Designing a nanobody against a halobacterial GIY-YIG domain-containing protein

The target is a GIY-YIG domain-containing protein from Halobacteria: MEAHQLTRERVRHVVSEDQSGFYRLGYVLNGRFHTTYVGRSDTCLQRRLLVHVRESWQEAFVARPAENKAEAYRMECLFYHLEQPDLGNKIHPGKPDGVSAECPYCLQEAAIANSSTTTTTITNAD

The starting nanobody, numbered sequentially along its chain: QVQLVESGGGLVQPGGSLRLSCAASRSLSDLFGVGWYRQAPGKERESVASHIRGSITRYADSVKGRFTISRDNAKNTVYLQMNSLKPEDTAVYYCTTIRRGGQPDSWGQGTQVTVSS

Co-folded model of the target and the binder:
């Protein structure tokens, strides 16, 4: 995924209206994107990113549309776990309305922490 | 907790300058970032300038080239130098601390800036 400047014009060009998806905010240093925040929108990714243009310090973003809010949630959770400890998120992603599945990466981490003899690890990633 | 106190607002004519100050109750070197936000009547609050980890600065497009954020660690004070002021710069300006996640954390009480003939 390609990083873009976090500007009104760039967000409107790159991200479609009425599209769910997930995003990462951060900065570019030495040609590399550094993630400092992850998030999602269940309904309109463009609108969520436009709020960040107005309110956030980050200069760049990466965005990816999702087929539905459950996939957007799963991808947000994935990057929340992968990008530690460098993230500035205060809390774990919240589950969307109408989605019953838990974050699979929290389940995987808990299973590893609770038992060194357990041979089965549950993950949503294939 | 960090207490922030803004000063330096006022009435100024278009094309004029103001320097806003923000005194912090904690050492600025202990903070991830500091910044200035503004809110005009009937508008949503917006980021104006941010100073992150001593070297990264970001400005809203509408103020770039006209406004400069800086700090004086010895005085524990953050500044916003505002040049070439326009009527659309009229707002309450807030000093804030900024978290790595991008959201402001602690807020000052705000100082009014009015740019009018």
């Amino acid at each position: 995924m390609e990083a873009h400047q976090l500007t009104r014009e760039r967000v409107r060009h790159v991200v479609s209206e009425d599209q769910s998806g997930f995003y990462r905010l951060g900065y570019v240093l030495n040609g590399r994107f550094h993630t400092t925040y992850v998030g999602r929108s269940d309904t309109c990714l463009q609108r969520r990113l436009l709020v960040h243009v107005r309110e956030s310090w980050q200069e760049a973003f990466v965005a990816r549309p999702a087929e539905n809010k459950a996939e957007a949630y799963r991808m947000e959770c994935l990057f929340y776990h992968l990008e530690q400890p460098d993230l500035g998120n205060k809390i774990h992603p919240g589950k969307p309305d109408g989605v019953s599945a838990e974050c699979p990466y929290c389940l995987q981490e808990a299973a590893i922490a609770n038992s060194s003899t357990t041979t089965t690890t549950i993950t949503n990633a294939d | 907790q960090v207490q922030l106190v803004e000063s330096g607002g006022g009435l100024v004519q278009p094309g004029g300058s103001l320097r806003l100050s923000c005194a912090a109750s904690r050492s600025l070197s202990d903070l991830f970032g500091v910044g200035w936000y503004r809110q005009a009547p009937g508008k949503e609050r917006e980021s104006v300038a941010s100073h992150i980890r001593g070297s990264i600065t970001r400005y809203a497009d509408s103020v770039k080239g006209r406004f400069t954020i800086s700090r004086d660690n010895a005085k524990n004070t953050v500044y916003l130098q505002m040049n070439s002021l326009k009527p659309e710069d009229t707002a309450v300006y807030y000093c804030t601390t900024i978290r790595r996640g991008g959201q402001p954390d602690s807020w000052g009480q705000g100082t009014q800036v009015t740019v009018s003939s």

Every structure and binding outcome here comes from computation, and none has been measured.

Q: Would R100G, in the nanobody's CDR3, be a gain or a loss for binding?

A: A predicted loss. Glycine removes a charged side chain and loosens the loop, but neither version can be placed reliably on the target, so no contact explains the drop. The starting design remains the current lead.

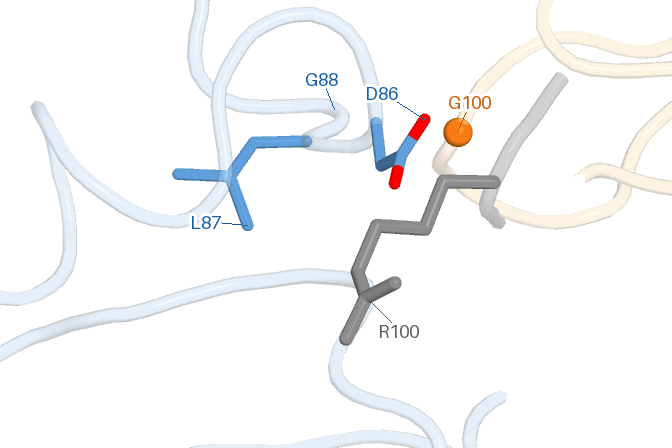
R100G near target D86, L87 and G88, with the old side chain gray, the new one orange and target residues blue. Each close-up shows one of several predicted models, with close polar atoms joined by dashes; the discussion ignores those that don't recur across predictions.

Q: Is a variant with I52V in CDR2 and G102Y in CDR3 going to bind worse?

A: Yes, it is predicted to. Trimming one side chain and adding an aromatic ring elsewhere leaves the binding mode unresolved, and neither mutation is kept.

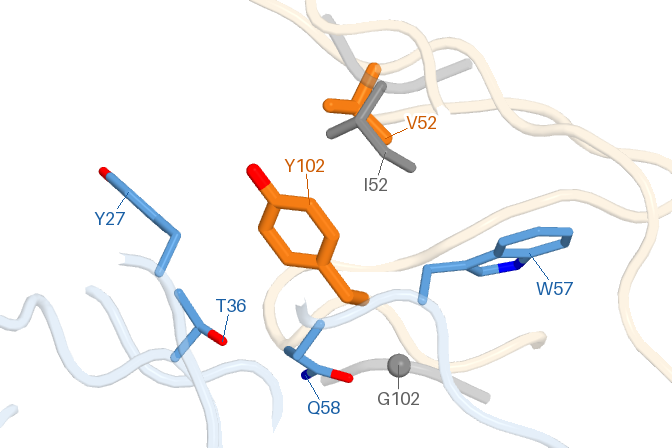
G102Y and I52V with target Y27, T36, W57 and Q58.

Q: Do I98L and G102W, both in CDR3, weaken the interaction?

A: Yes, the computed interaction weakens. This is a second setback involving an aromatic residue at 102, but with paired mutations and no trustworthy structure, the cause stays open.

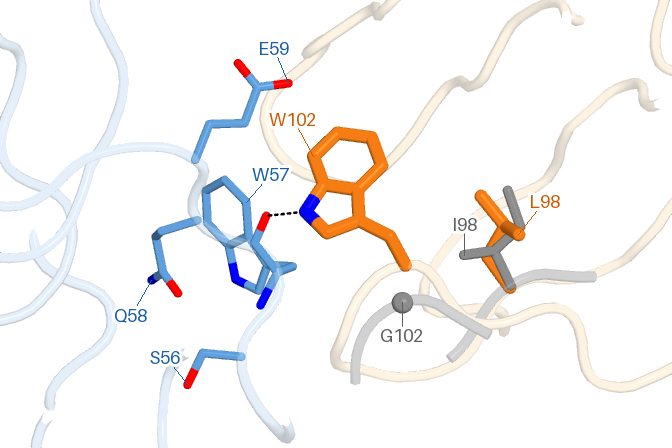
G102W and I98L with target S56, W57, Q58 and E59.

Q: Can you say whether I52Y, in CDR2, raises binding?

A: It doesn't; it lowers predicted binding. The larger, aromatic side chain brings no definite placement, so there are no contacts to interpret.

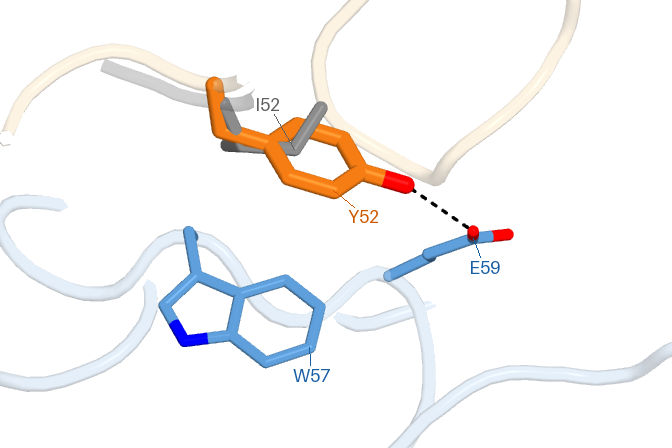
I52Y with target W57 and E59.

Q: Would F32D in CDR1, combined with I52Y and R100Y, be a gain or a loss?

A: Neither one, by prediction. The other mutations may offset the cost of I52Y, but the complex is too uncertain to show how. The starting design stays.

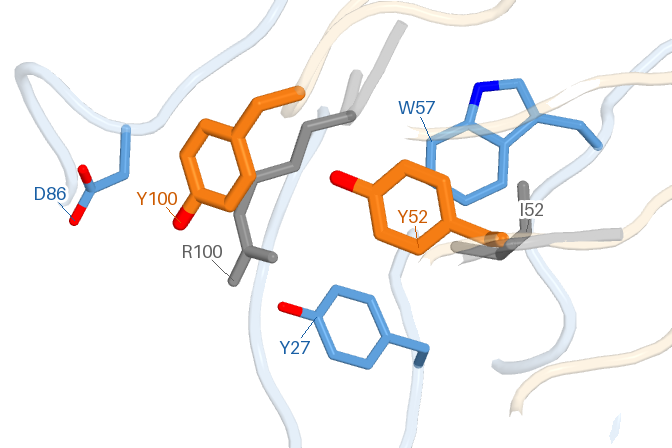
R100Y and I52Y with target Y27, W57 and D86.

Q: Is the I52N variant going to bind worse?

A: Yes, worse binding is expected. A polar amide replaces a hydrophobic CDR2 side chain, and again there is no dependable structure to supply a reason.

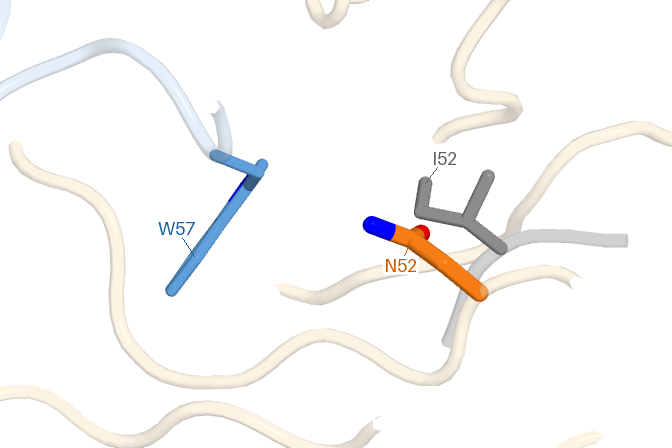
I52N beside target W57.

Q: Do I56W and R58K in CDR2, with G102P in CDR3, weaken the interaction?

A: No, the predicted interaction tightens greatly, and the nanobody now takes a well-defined position. Its W56 rests against target V28 and E59. Its K58 hydrogen-bonds to the backbone of target S56 and Q58 and also touches E59, while its P102 meets target Y37 and H52.

Tryptophan offers a broad packing surface, and proline may hold CDR3 in a shape that fits, though no single mutation can take the credit. All three carry forward in the current lead.

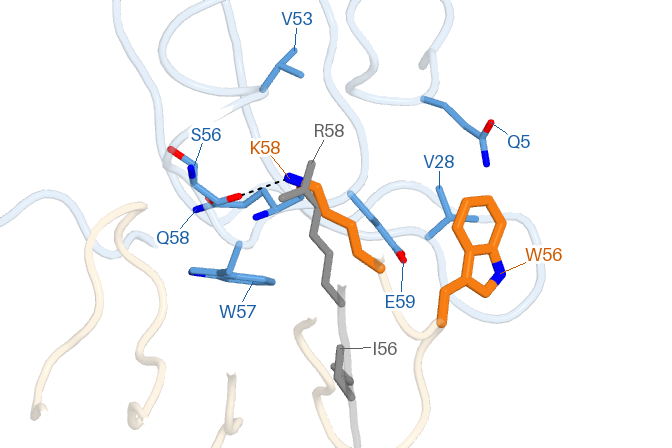
R58K and I56W with target V28, S56, Q58 and E59.

Q: Do I52L and W56R, both in CDR2, raise binding?

A: They don't; predicted binding is flat. Leucine lies against target W57 as isoleucine does. Binder R56 trades tryptophan's packing for contact with target Y27, a hydrogen bond to the V28 backbone and a salt bridge with E59. Elsewhere, binder E44 reaches target R54, while binder S50 loses its hydrogen bond to the target W57 backbone. The gains and losses appear to cancel, and the current lead stays.

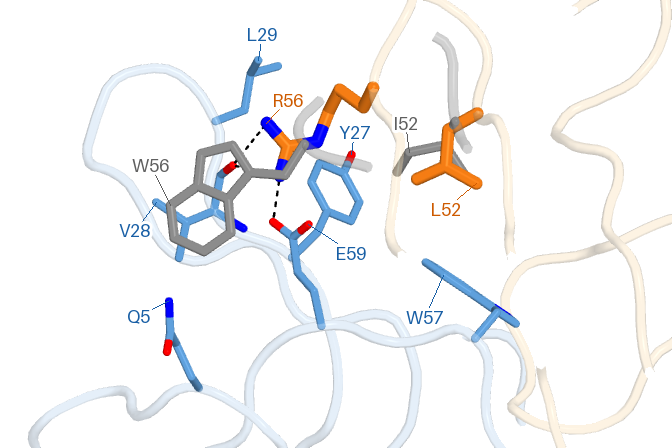
W56R and I52L with target Y27, V28, W57 and E59.

Q: Would I98Y, in CDR3, be a gain or a loss?

A: Neither one, in the model. Both side chains contact target W57, and the ring and hydroxyl find no additional partner, which may be why nothing is gained. The current lead keeps I98.

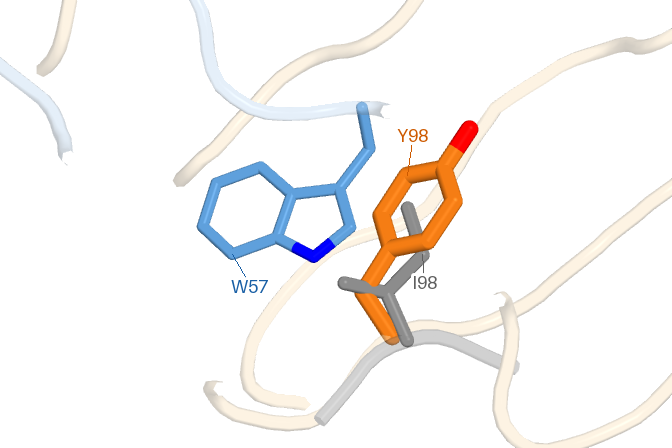
I98Y beside target W57.

Q: Is the P102L variant going to bind worse?

A: Yes, far worse by prediction. Proline sits against target Y37 and H52, whereas with leucine the whole nanobody loses its defined position. Since leucine is also nonpolar, this single mutation suggests that proline's compact ring or its restraint on the CDR3 backbone is what matters.

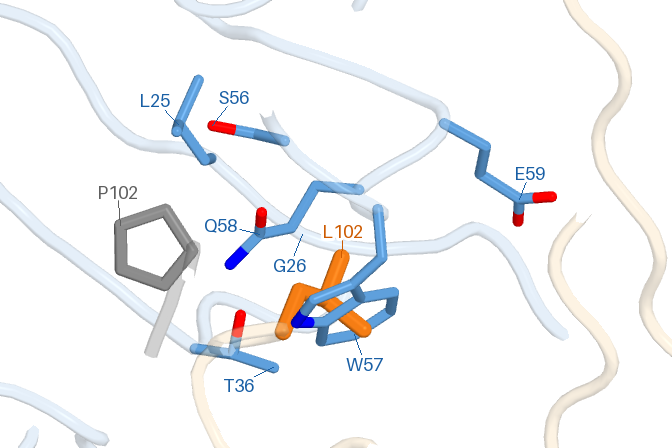
P102L overlaid on the earlier complex, near target L25, T36 and W57.

Q: Does S50M, in CDR2, weaken the interaction?

A: Yes, it weakens the modelled interaction. Serine both touches target W57 and hydrogen-bonds to its backbone; methionine has no hydroxyl and keeps only the packing. The nanobody shifts, and its framework Y37 loses its packing and hydrogen bond with target E55.

There are compensations: binder W56 reaches target Y27 and W57, binder R100 reaches target K90, and binder E44 leaves the like charge of target E55. These apparently fall short, suggesting that a small hydrogen-bonding residue suits position 50. Serine stays.

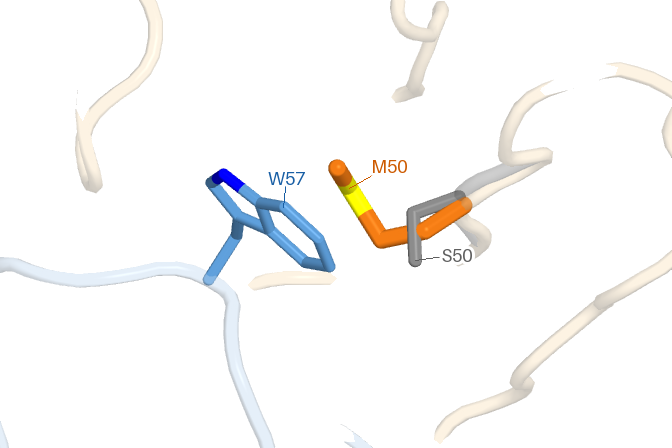
S50M beside target W57.

Q: Can you say whether K58R in CDR2, with I98L in CDR3, raises binding?

A: It does, by prediction, and both mutations join the current lead. Lysine hydrogen-bonds to the target backbone at S56 and Q58; arginine does so at L6, V53 and S56, still lying against E59. Leucine maintains the contact with target W57, while binder R100 loses touch with target L87. Arginine's forked end is well suited to bridging backbone carbonyls and plausibly explains the gain, but this round does not separate the two mutations.

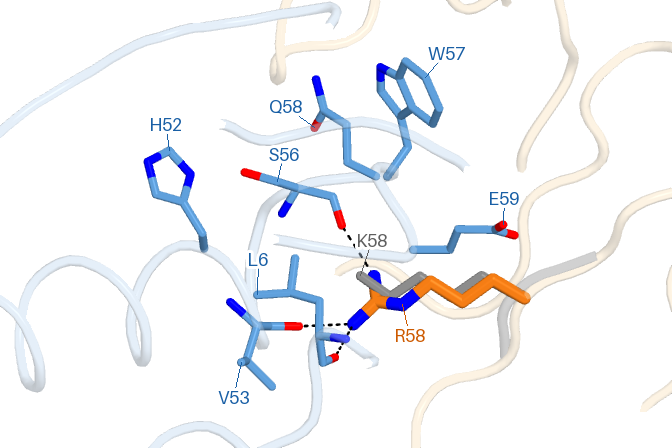
K58R with target L6, V53, S56, Q58 and E59.

Q: Would G101N, in CDR3, be a gain or a loss?

A: A large predicted loss. The glycine backbone hydrogen-bonds to target W57, and with asparagine no reliable complex emerges. The loop probably needs glycine's unusual backbone angles here, or has no room for a side chain.

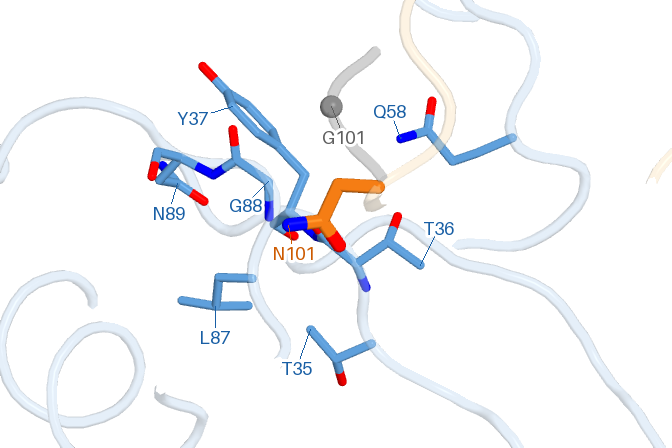
G101N overlaid on the earlier complex, near target T36, Y37, Q58 and L87.

Q: Is a variant with R58K and R100N going to bind worse?

A: Yes, it is expected to bind much worse, and its placement becomes uncertain. In the current lead, R58 bridges the target backbone. Binder R100 uses its own backbone to hydrogen-bond with target T36 and Q58, while its side chain lies along T36 and D86 and bonds to the D86 backbone. Asparagine may be too short for that job. Lysine at 58 allowed a defined complex earlier, so suspicion leans toward R100N, though it is not tested alone.

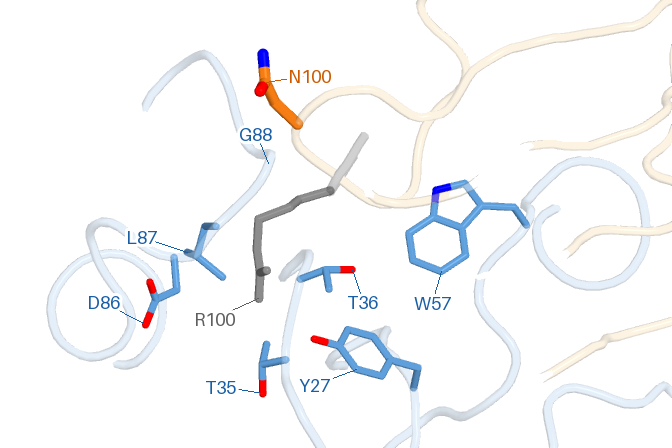
R100N overlaid on the earlier complex, near target T36, D86 and L87.

Q: Do F32L in CDR1 and R58W in CDR2 weaken the interaction?

A: Yes, the computed interaction weakens sharply, with no clear binding mode left. Binder F32 nestles against target Y27 and W57, and leucine lacks its flat aromatic face. Tryptophan at 58 could hardly reproduce arginine's fan of hydrogen bonds. Either change, or both, could be responsible.

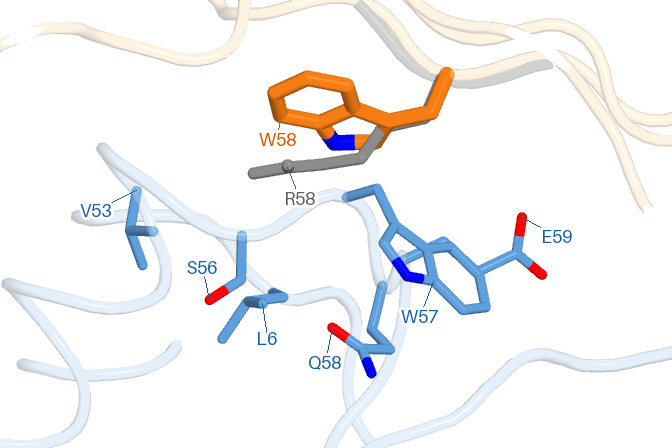
R58W overlaid on the earlier complex, near target L6, V53, S56 and E59.

Q: Do F32Y, R58G and R100F, one in each CDR, raise binding?

A: They don't; predicted binding falls steeply and the nanobody has no settled position. Glycine removes the side chain that bonds to target L6, V53 and S56. Phenylalanine's ring cannot hydrogen-bond to the target D86 backbone, and tyrosine adds a hydroxyl near target Y27 and W57. Their separate costs are unknown.

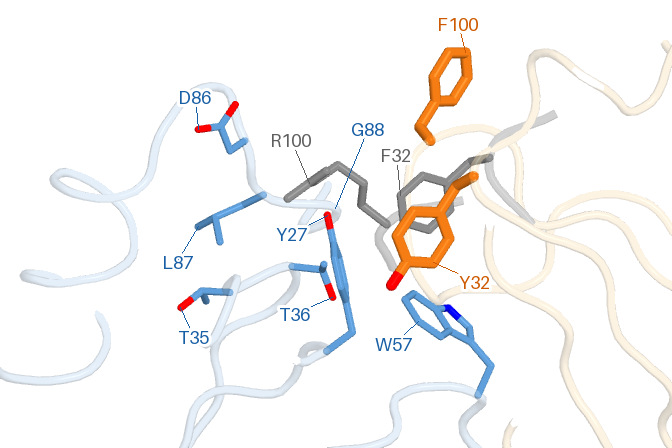
R100F and F32Y overlaid on the earlier complex, near target Y27, T36, W57 and D86.

Q: Would F32Y and R100N, with R58 left in place, be a gain or a loss?

A: A large loss in the model, again without a dependable complex. Keeping R58 is evidently not enough when the residues facing target Y27, W57, T36 and D86 are altered. R100N now appears in two steep declines, although an effect of the tyrosine cannot be excluded. The current lead is unchanged.

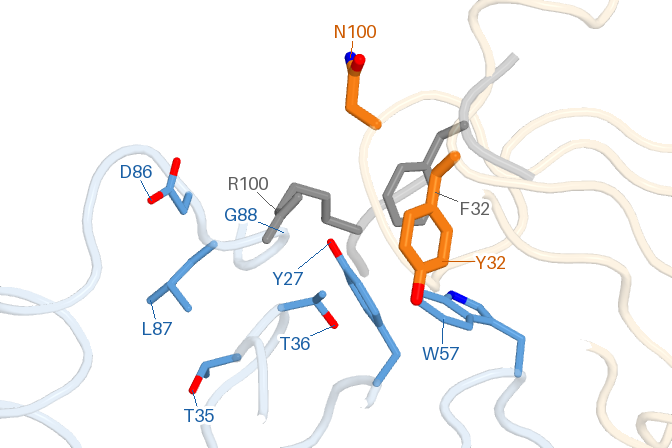
R100N and F32Y overlaid on the earlier complex, near target Y27, T36, W57 and D86.

Q: Is the I52S variant going to bind worse?

A: No, it is predicted to bind better, and it becomes the current lead. Serine still touches target W57, and its CDR2 neighbours gain contacts: binder S50 packs against target W57, binder R53 meets target Y27, and binder S55 forms a backbone-to-backbone hydrogen bond with target V28.

The smaller side chain may let the loop settle closer. Size is not a general rule, however: asparagine, and valine paired with G102Y, fared worse in the starting design, which lacked this defined interface.

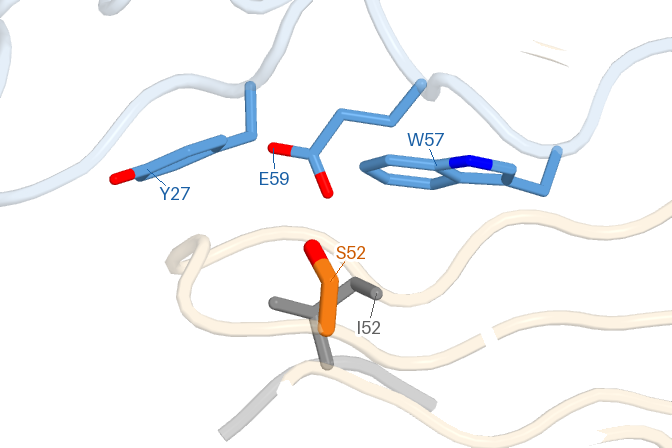
I52S with target Y27, W57 and E59.

The best design overall carries I52S, I56W, I98L and G102P, with position 58 back at its original arginine, and is predicted to bind far better than the start: QVQLVESGGGLVQPGGSLRLSCAASRSLSDLFGVGWYRQAPGKERESVASHSRGSWTRYADSVKGRFTISRDNAKNTVYLQMNSLKPEDTAVYYCTTLRRGPQPDSWGQGTQVTVSS

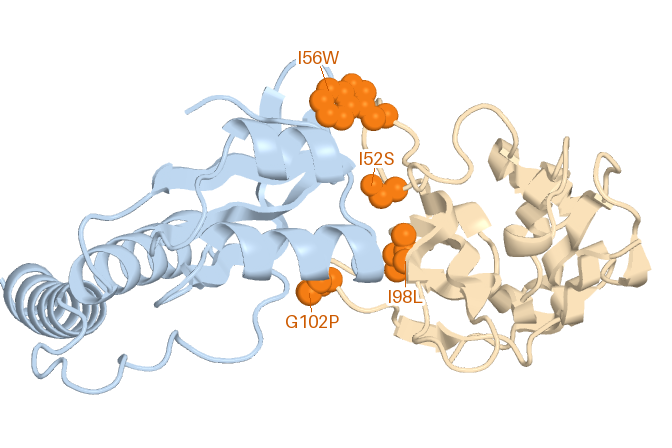
The whole final complex, with the target pale blue, the binder pale orange and the side chains from I52S, I56W, I98L and G102P as orange spheres.

The predictions favor a binder that surrounds target W57 and hydrogen-bonds to the backbone nearby. On the nanobody, that means phenylalanine at 32, small serines at 50 and 52, and a hydrophobic residue at 98, where some variation is tolerated. They favor arginine at 58 to reach the target backbone, and at 56 either tryptophan for packing or, with I52L, arginine to pair with target E59. In CDR3 they favor a long, hydrogen-bonding arginine at 100, followed by glycine at 101 and proline at 102.

The clearest changes to avoid, each tested alone, are G101N, P102L and the bulkier S50M. Replacing F32 or R100, or putting tryptophan or glycine at 58, also looks risky for predicted binding, though at this interface that evidence comes only from combined mutations.